Student: The target is a betaproteobacterial protein containing the N-terminal TPP-binding domain of a thiamine pyrophosphate enzyme.

Its sequence is: MDIARYSISATCAAAALQRNRVDHVVTVPDWVQLALHDRLNKGVDGIAVISCSNENQVVTVAAGLTIGGKRPLVMMQNQGLYNCFNTLRAISLDARIPMVFMVGQFGREFENIGRPAIQSRRTMVRIAEPFLRAVDVPFYCLDMEADMAKMDVAFEQAEAERTAVVLLVSAPMAWR

The starting design, an 80-residue minibinder, is: MTLFPAEPLGPNVSVNIGVEVYIKGGREYLDVTLALVHDDGETIEVEAETVTFDFDDEEVRGNLFDDLIAYRDRFIAAAR

Modelled complex:
Amino acid sequence: MDIARYSISATCAAAALQRNRVDHVVTVPDWVQLALHDRLNKGVDGIAVISCSNENQVVTVAAGLTIGGKRPLVMMQNQGLYNCFNTLRAISLDARIPMVFMVGQFGREFENIGRPAIQSRRTMVRIAEPFLRAVDVPFYCLDMEADMAKMDVAFEQAEAERTAVVLLVSAPMAWR
Amino acid sequence: MTLFPAEPLGPNVSVNIGVEVYIKGGREYLDVTLALVHDDGETIEVEAETVTFDFDDEEVRGNLFDDLIAYRDRFIAAAR
Repeated sequence: MDIARYSISATCAAAALQRNRVDHVVTVPDWVQLALHDRLNKGVDGIAVISCSNENQVVTVAAGLTIGGKRPLVMMQNQGLYNCFNTLRAISLDARIPMVFMVGQFGREFENIGRPAIQSRRTMVRIAEPFLRAVDVPFYCLDMEADMAKMDVAFEQAEAERTAVVLLVSAPMAWR
Repeated sequence: MTLFPAEPLGPNVSVNIGVEVYIKGGREYLDVTLALVHDDGETIEVEAETVTFDFDDEEVRGNLFDDLIAYRDRFIAAAR
């Protein structure tokens, strides 16, 4: 398996954050996106990082930033998305506060990378896309570096539709 | 409730906004706390208000983000 084809670089991701005028990243630990966390912690101009104790707090902090006129990106893993969904529902689906989530597909087996996530042996990977469809949350898969342009689409859609939009990170990010 | 983040609005003035979602008495609410911080280097004064939105009211839910933006702007304007 050539996982390098599917590993988006931290440099590419950081550039996408800057071009979308993200000023805050609100986050919990994320093994899939660890390379991006390292890059952000070393400093990316114009971006402050807020680390929270749980994913529900991440969503409420991001809501306050958005109300305050800031432009946050929320980062977590797939199980965190499931844990915080009721808060996501209240904030983004019911209160109509736009929010973009970048969600790592934690636990994805190497044999599944490059194949449909629904074919994964791991429940937490397999259910992400069907779950988001069932609850009417738009999402895009970030499988390759070219897919980082979908972050631009996600921010535009979240704002235009006043909703949550999820970016699913398919494989561990590259430390470049 | 944690008030994050403290952002500058001008010389000596910043605002923190906190959000909390909860269930009480079988109804769902969203609280928004706005804290205006005046810091002139000698004293720090904080003015804070919390407003509660009832999610059982469908019209409240549908207008909430626009209403929150308008409320924030009035809160800041009233502080000068």

Where does the binder sit?

Tutor: On a mostly helical site, covering the target's V61 to K70 and R89 to P98, along with R162. The structures and effects on binding we discuss are computed, so take them as plausible estimates rather than measurements.

Student: The binder's A6, in its first strand, has no steady target contact. Is predicted binding preserved in the A6I variant?

Tutor: Preserved and greatly improved. I6 rests against the target's G68 and K70 and makes a backbone hydrogen bond to K70, although binder I69 loses contact with target I67. Isoleucine probably supports the strand while covering more surface. This becomes the working design.

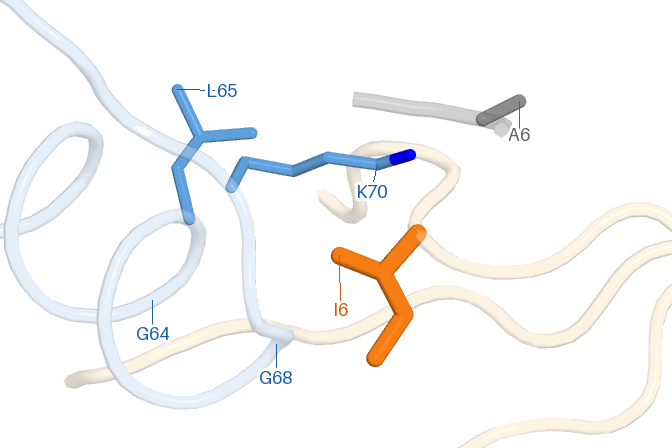
A6I near target G64, L65, G68 and K70, with the old binder laid onto the new pose, the old side chain gray, the new one orange and target residues blue. These views use one predicted model apiece and draw its polar contacts as dashes; some don't hold up in repeat predictions, and the text doesn't count them.

Student: Binder R72 hydrogen-bonds to the backbone of target I67 and touches G68. How does R72I alter recognition?

Tutor: Predicted recognition worsens sharply. I72 touches target I67 without the hydrogen bond, and binder I6 stops packing against K70. Nonpolar contact seems a poor replacement for arginine's bond to the backbone.

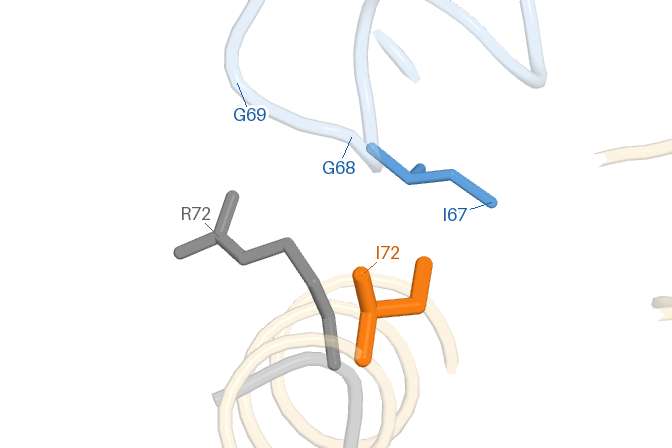
R72I beside target I67, G68 and G69.

Student: Binder P5 grazes target L65, I17 touches G64 and I67, and V19 touches T60 and A63. Is P5Y with I17M and V19Y predicted to improve on the working design?

Tutor: No, it is a large step backward. The binder cannot be placed reliably, so there are no new contacts to interpret. Crowding is possible, but no single substitution can be blamed.

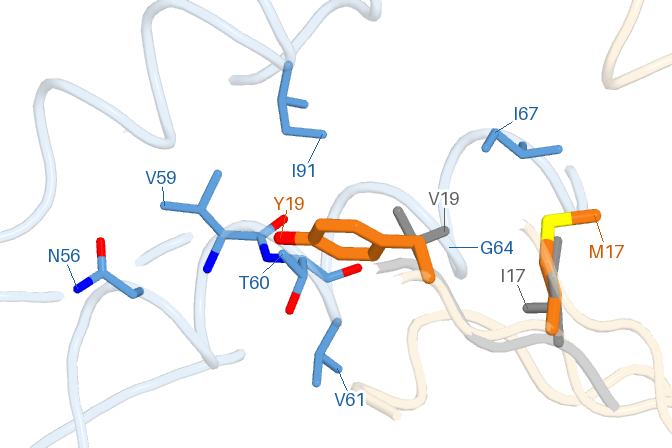
V19Y and I17M, laid onto the working design's pose, with target N56, V59, T60, V61, G64, I67 and I91.

Student: Binder V32 brushes target I67, while F65 lies against T66, I67, I97, P98 and R162. Does binding survive V32F with F65H?

Tutor: It is predicted to fall steeply. F32 meets target I67, and H65 keeps I67, I97 and R162, hydrogen-bonding to that arginine, but loses T66 and P98. This largely nonpolar patch may suit phenylalanine better than the smaller, polar histidine, though V32F could also contribute.

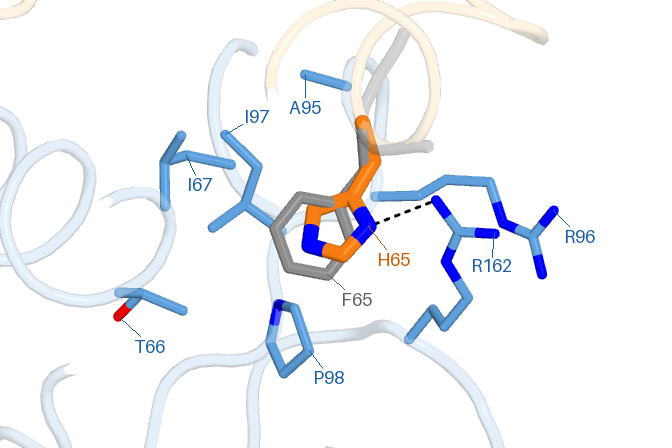
F65H among target T66, I67, A95, R96, I97, P98 and R162.

Student: Binder L64 touches target A95. What does L64I do to recognition?

Tutor: Predicted recognition is essentially unchanged, and the working design keeps leucine. I64 still touches A95, though binder I6 loses its packing against K70. The two isomers apparently serve this small contact similarly.

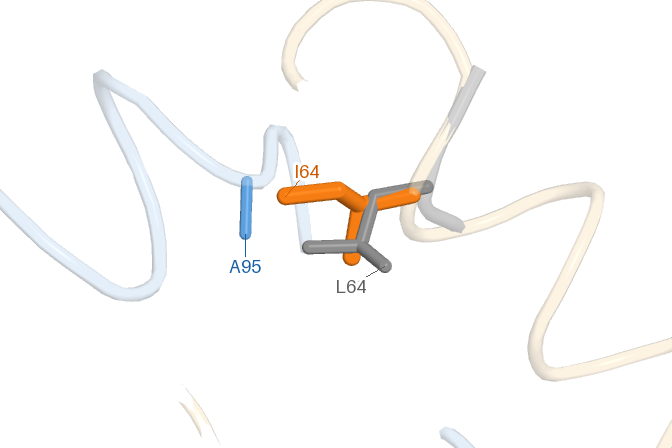
L64I next to target A95.

Student: Binder V21, R61 and L68 touch target I91, D94 and I67, respectively. Would V21M, R61E and L68V together be an improvement?

Tutor: No, a predicted step backward. M21 shifts to target T87 and A90, V68 keeps I67, and E61 has no steady contact, perhaps repelled by D94. Binder F65 gains R96 and a backbone hydrogen bond with A95 but loses T66, while I69 regains I67 and V19 loses A63. With so much moving, the cause is uncertain.

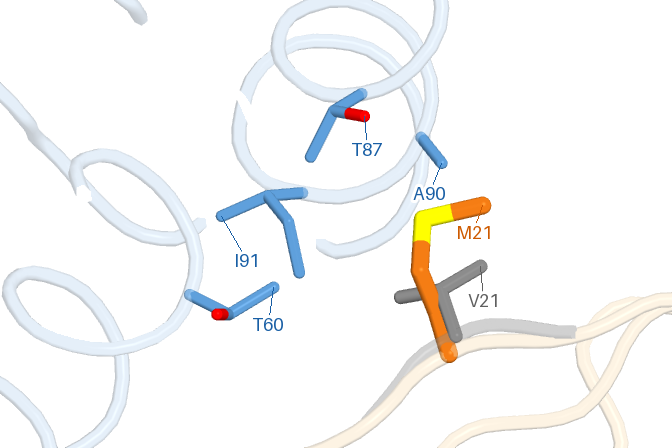
V21M with target T60, T87, A90 and I91.

Student: Binder E28 forms a salt bridge with target R89, near the like-charged D94. F65 covers its nonpolar patch, and R72 bonds to the I67 backbone. Is binding preserved with E28D, F65I and R72L?

Tutor: No, predicted binding is much reduced. D28 keeps the same charged neighbours, but I65 reaches only target I97, and L72 only G68. The lost packing and hydrogen bond probably outweigh a new bond from binder T2 to target Q57.

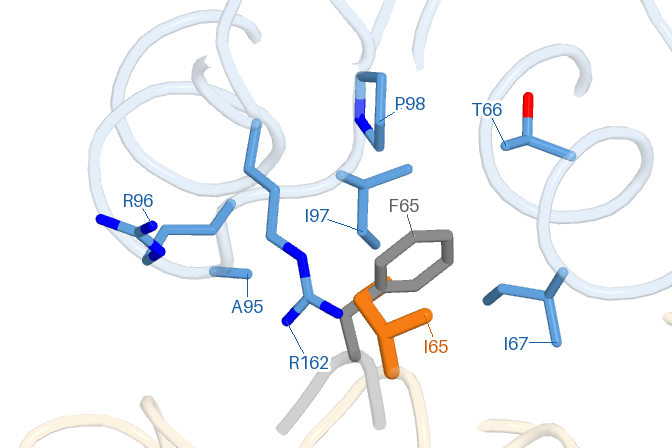
F65I among target T66, I67, A95, R96, I97, P98 and R162.

Student: Starting from those same F65 and R72 contacts, how do F65V and R72L alter recognition, with E28 left alone?

Tutor: It worsens greatly in the prediction. V65 reaches only target I97, and L72 touches I67 and G68 without hydrogen-bonding. Binder T2 again bonds to Q57, and I6 stops packing against K70. So a large loss can occur without E28D, plausibly from the same missing ring and bond.

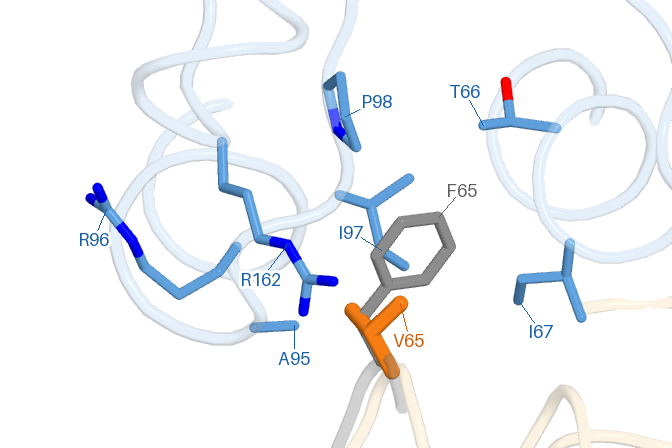
F65V among target T66, I67, A95, R96, I97, P98 and R162.

Student: Binder F55, in a loop, touches target A90, D94 and A95, while G62, in the helix, has no steady contact. Is F55L with G62L expected to be better?

Tutor: Yes, an improvement, and both enter the working design. L55 only grazes target A90 and A95, and L62 brushes R96, so the contacts hardly explain it. Replacing glycine may steady the helix, but neither substitution is tested alone.

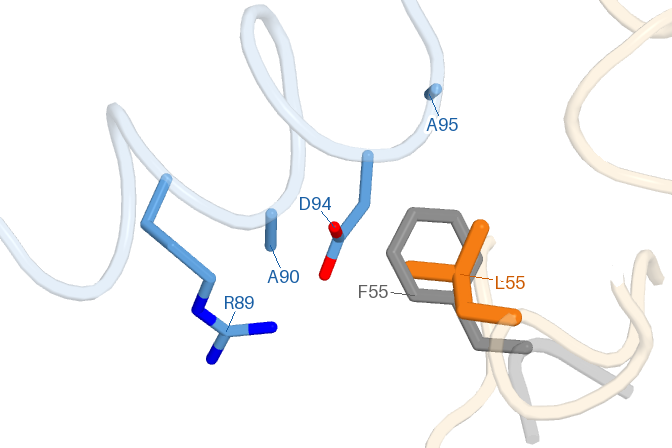
F55L near target R89, A90, D94 and A95.

Student: Given that light touch between binder L62 and target R96, is binding preserved with L62M?

Tutor: Yes, predicted binding is essentially preserved. M62 lies against R96 and makes a backbone hydrogen bond to it, but these contacts bring no evident gain, so leucine stays.

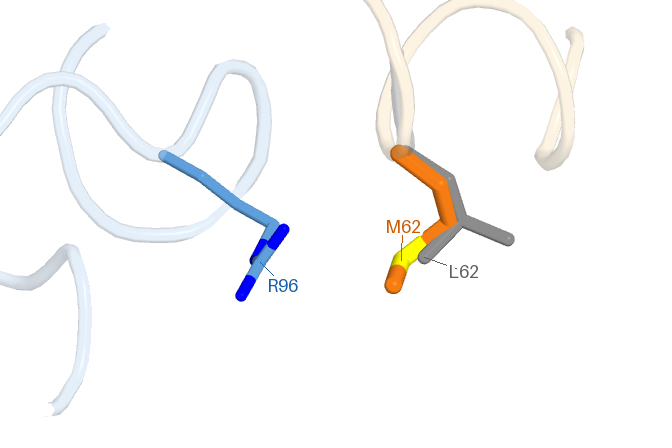
L62M beside target R96.

Student: Binder V19, in the second strand, sits against target T60 and A63. How does V19M affect recognition?

Tutor: Modelled recognition becomes far worse. M19 leaves T60 and touches target A63, G64 and I97. Binder F65 loses T66, while I69 gains I67. The longer side chain may disturb how the strand sits against the target helix.

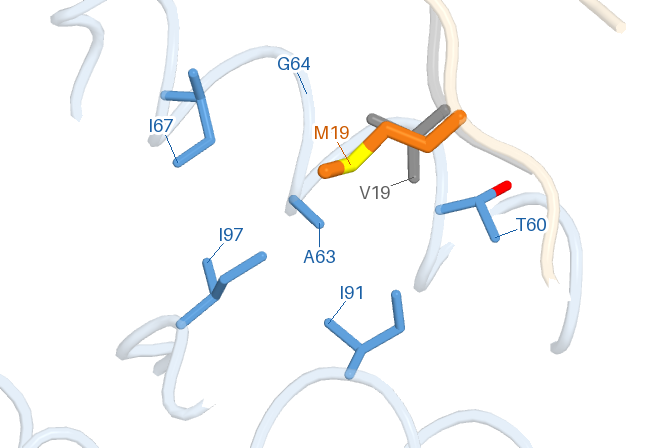
V19M with target T60, A63, G64, I67, I91 and I97.

Student: Take V19 on that helix, L55 grazing target A90 and A95, and R72 bonded to I67. Does combining V19I, L55V and R72Q improve the design?

Tutor: No, it is predicted to be a major setback. I19 touches target A63, G64 and I67, V55 has no steady contact, and Q72 keeps only G68, although binder I6 gains L65. Glutamine may be too short to make arginine's bond, but the other substitutions could share the blame.

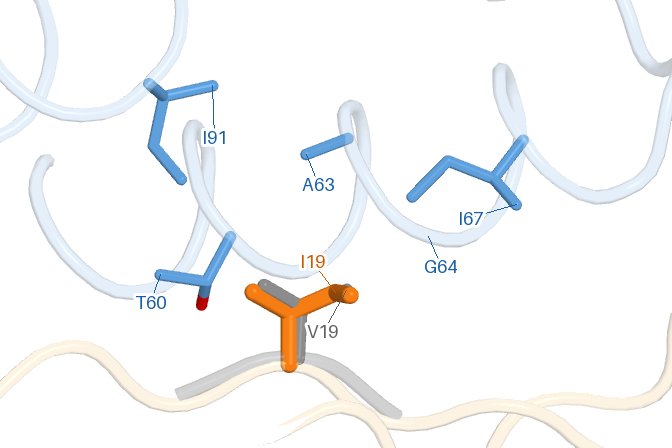
V19I with target T60, A63, G64, I67 and I91.

Student: Returning to binder L64 against target A95, does binding hold up with L64E?

Tutor: No, it is predicted to drop. E64 still touches A95, so the contacts leave this unexplained. A charge may be costly in a spot where leucine and isoleucine both fit.

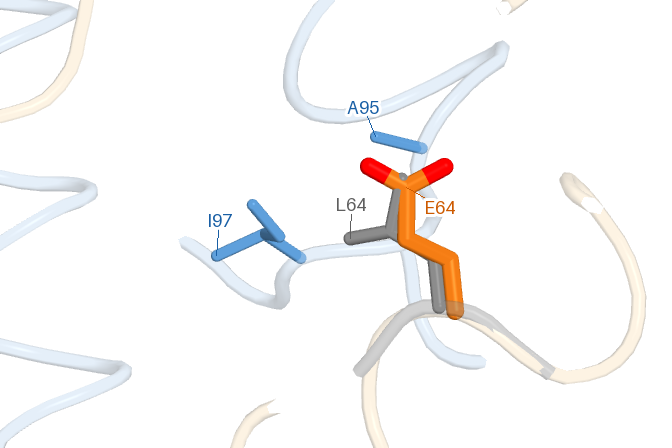
L64E near target A95 and I97.

Student: Binder L30 lightly touches target I91, A95 and I97, and V19 meets T60 and A63. How does recognition respond to V19L with L30V?

Tutor: It is expected to worsen. L19 keeps the same partners, while V30 loses steady contact. Either extra bulk at 19 or shorter reach at 30 could be responsible.

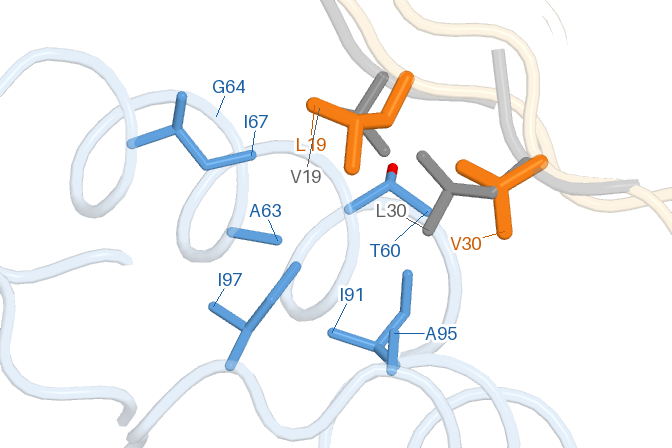
V19L and L30V with target T60, A63, G64, I67, I91, A95 and I97.

Student: Binder F4 touches target I50 and V61, I17 touches G64 and I67, and L68 touches I67. Are F4V, I17T and L68A together an improvement?

Tutor: Yes, a predicted improvement, and all three join the working design. V4 meets target L65, T17 touches G64 and hydrogen-bonds to its backbone, and A68 keeps I67. Binder T2 and V32 now rest against V61 and I67, respectively. Smaller side chains and the new bond may allow a closer fit, but the credit belongs to the set.

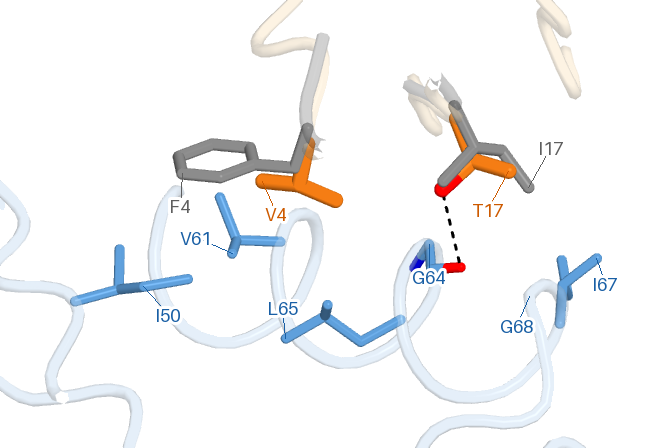
I17T and F4V with target I50, V61, G64, L65, I67 and G68.

Student: Binder T2 now bonds to target Q57 and touches V61, while F65 covers T66, I67, I97 and P98. Is binding preserved with T2S and F65Y?

Tutor: Yes, it is computed to be about the same, and neither is carried forward. S2 keeps the bond but loses V61. Y65 keeps the patch and adds target R162, while binder L62 loses a backbone hydrogen bond to R96. Retaining the six-membered ring probably preserves the packing.

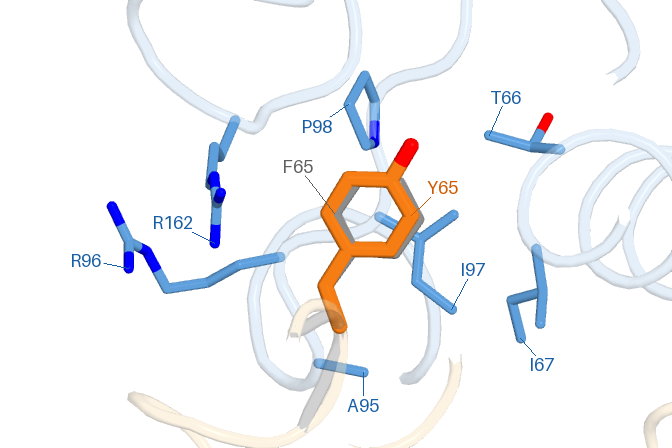
F65Y among target T66, I67, A95, R96, I97, P98 and R162.

Student: Binder I6 contacts target G68 and K70, I69 grazes I67, and R72 bonds to the I67 backbone. How do I6R, I69M and R72L alter recognition?

Tutor: Predicted recognition is far worse. R6 touches target G68 and bonds to its backbone but loses K70, M69 lies against I67, and L72 keeps only G68. Losing the bonds to K70 and I67 is a likely cause, consistent with the single substitutions at 6 and 72.

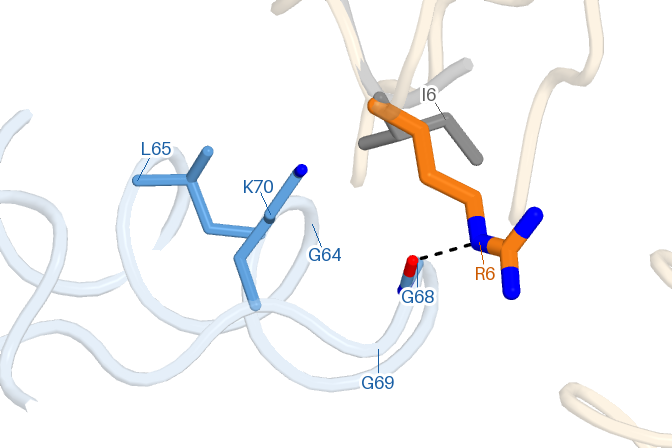
I6R near target G64, L65, G68, G69 and K70.

Student: Which design comes out best overall?

Tutor: The one carrying F4V, A6I, I17T, F55L, G62L and L68A. It is predicted to bind far better than the start, with a confidently modelled interface.

Its sequence is: MTLVPIEPLGPNVSVNTGVEVYIKGGREYLDVTLALVHDDGETIEVEAETVTFDLDDEEVRLNLFDDAIAYRDRFIAAAR

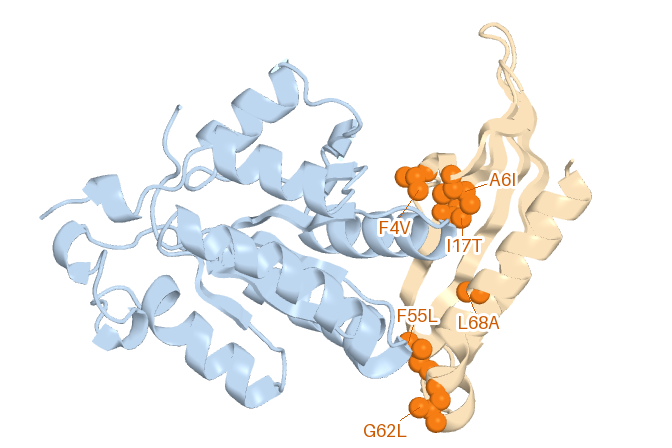
The whole final complex, with the target pale blue, the binder pale orange and side chains that differ from the start as orange spheres.

Student: So what does this target want from a binder?

Tutor: The predictions favor nonpolar packing combined with hydrogen bonds along the target's G64 to K70 stretch. The clearest single-substitution evidence supports isoleucine at binder position 6, against G68 and K70, arginine at 72, reaching the I67 backbone, and compact valine at 19, against A63. Position 64 prefers leucine or isoleucine beside target A95. Position 65 appears to want phenylalanine or tyrosine over target T66, I67, I97 and P98, though it is never changed alone.

Leucines at binder positions 55 and 62 are favored as a pair, and V4, T17 and A68 as a group. The predictions argue against enlarging position 19, putting glutamate at 64, shrinking or removing the ring at 65, or giving up the arginine at 72.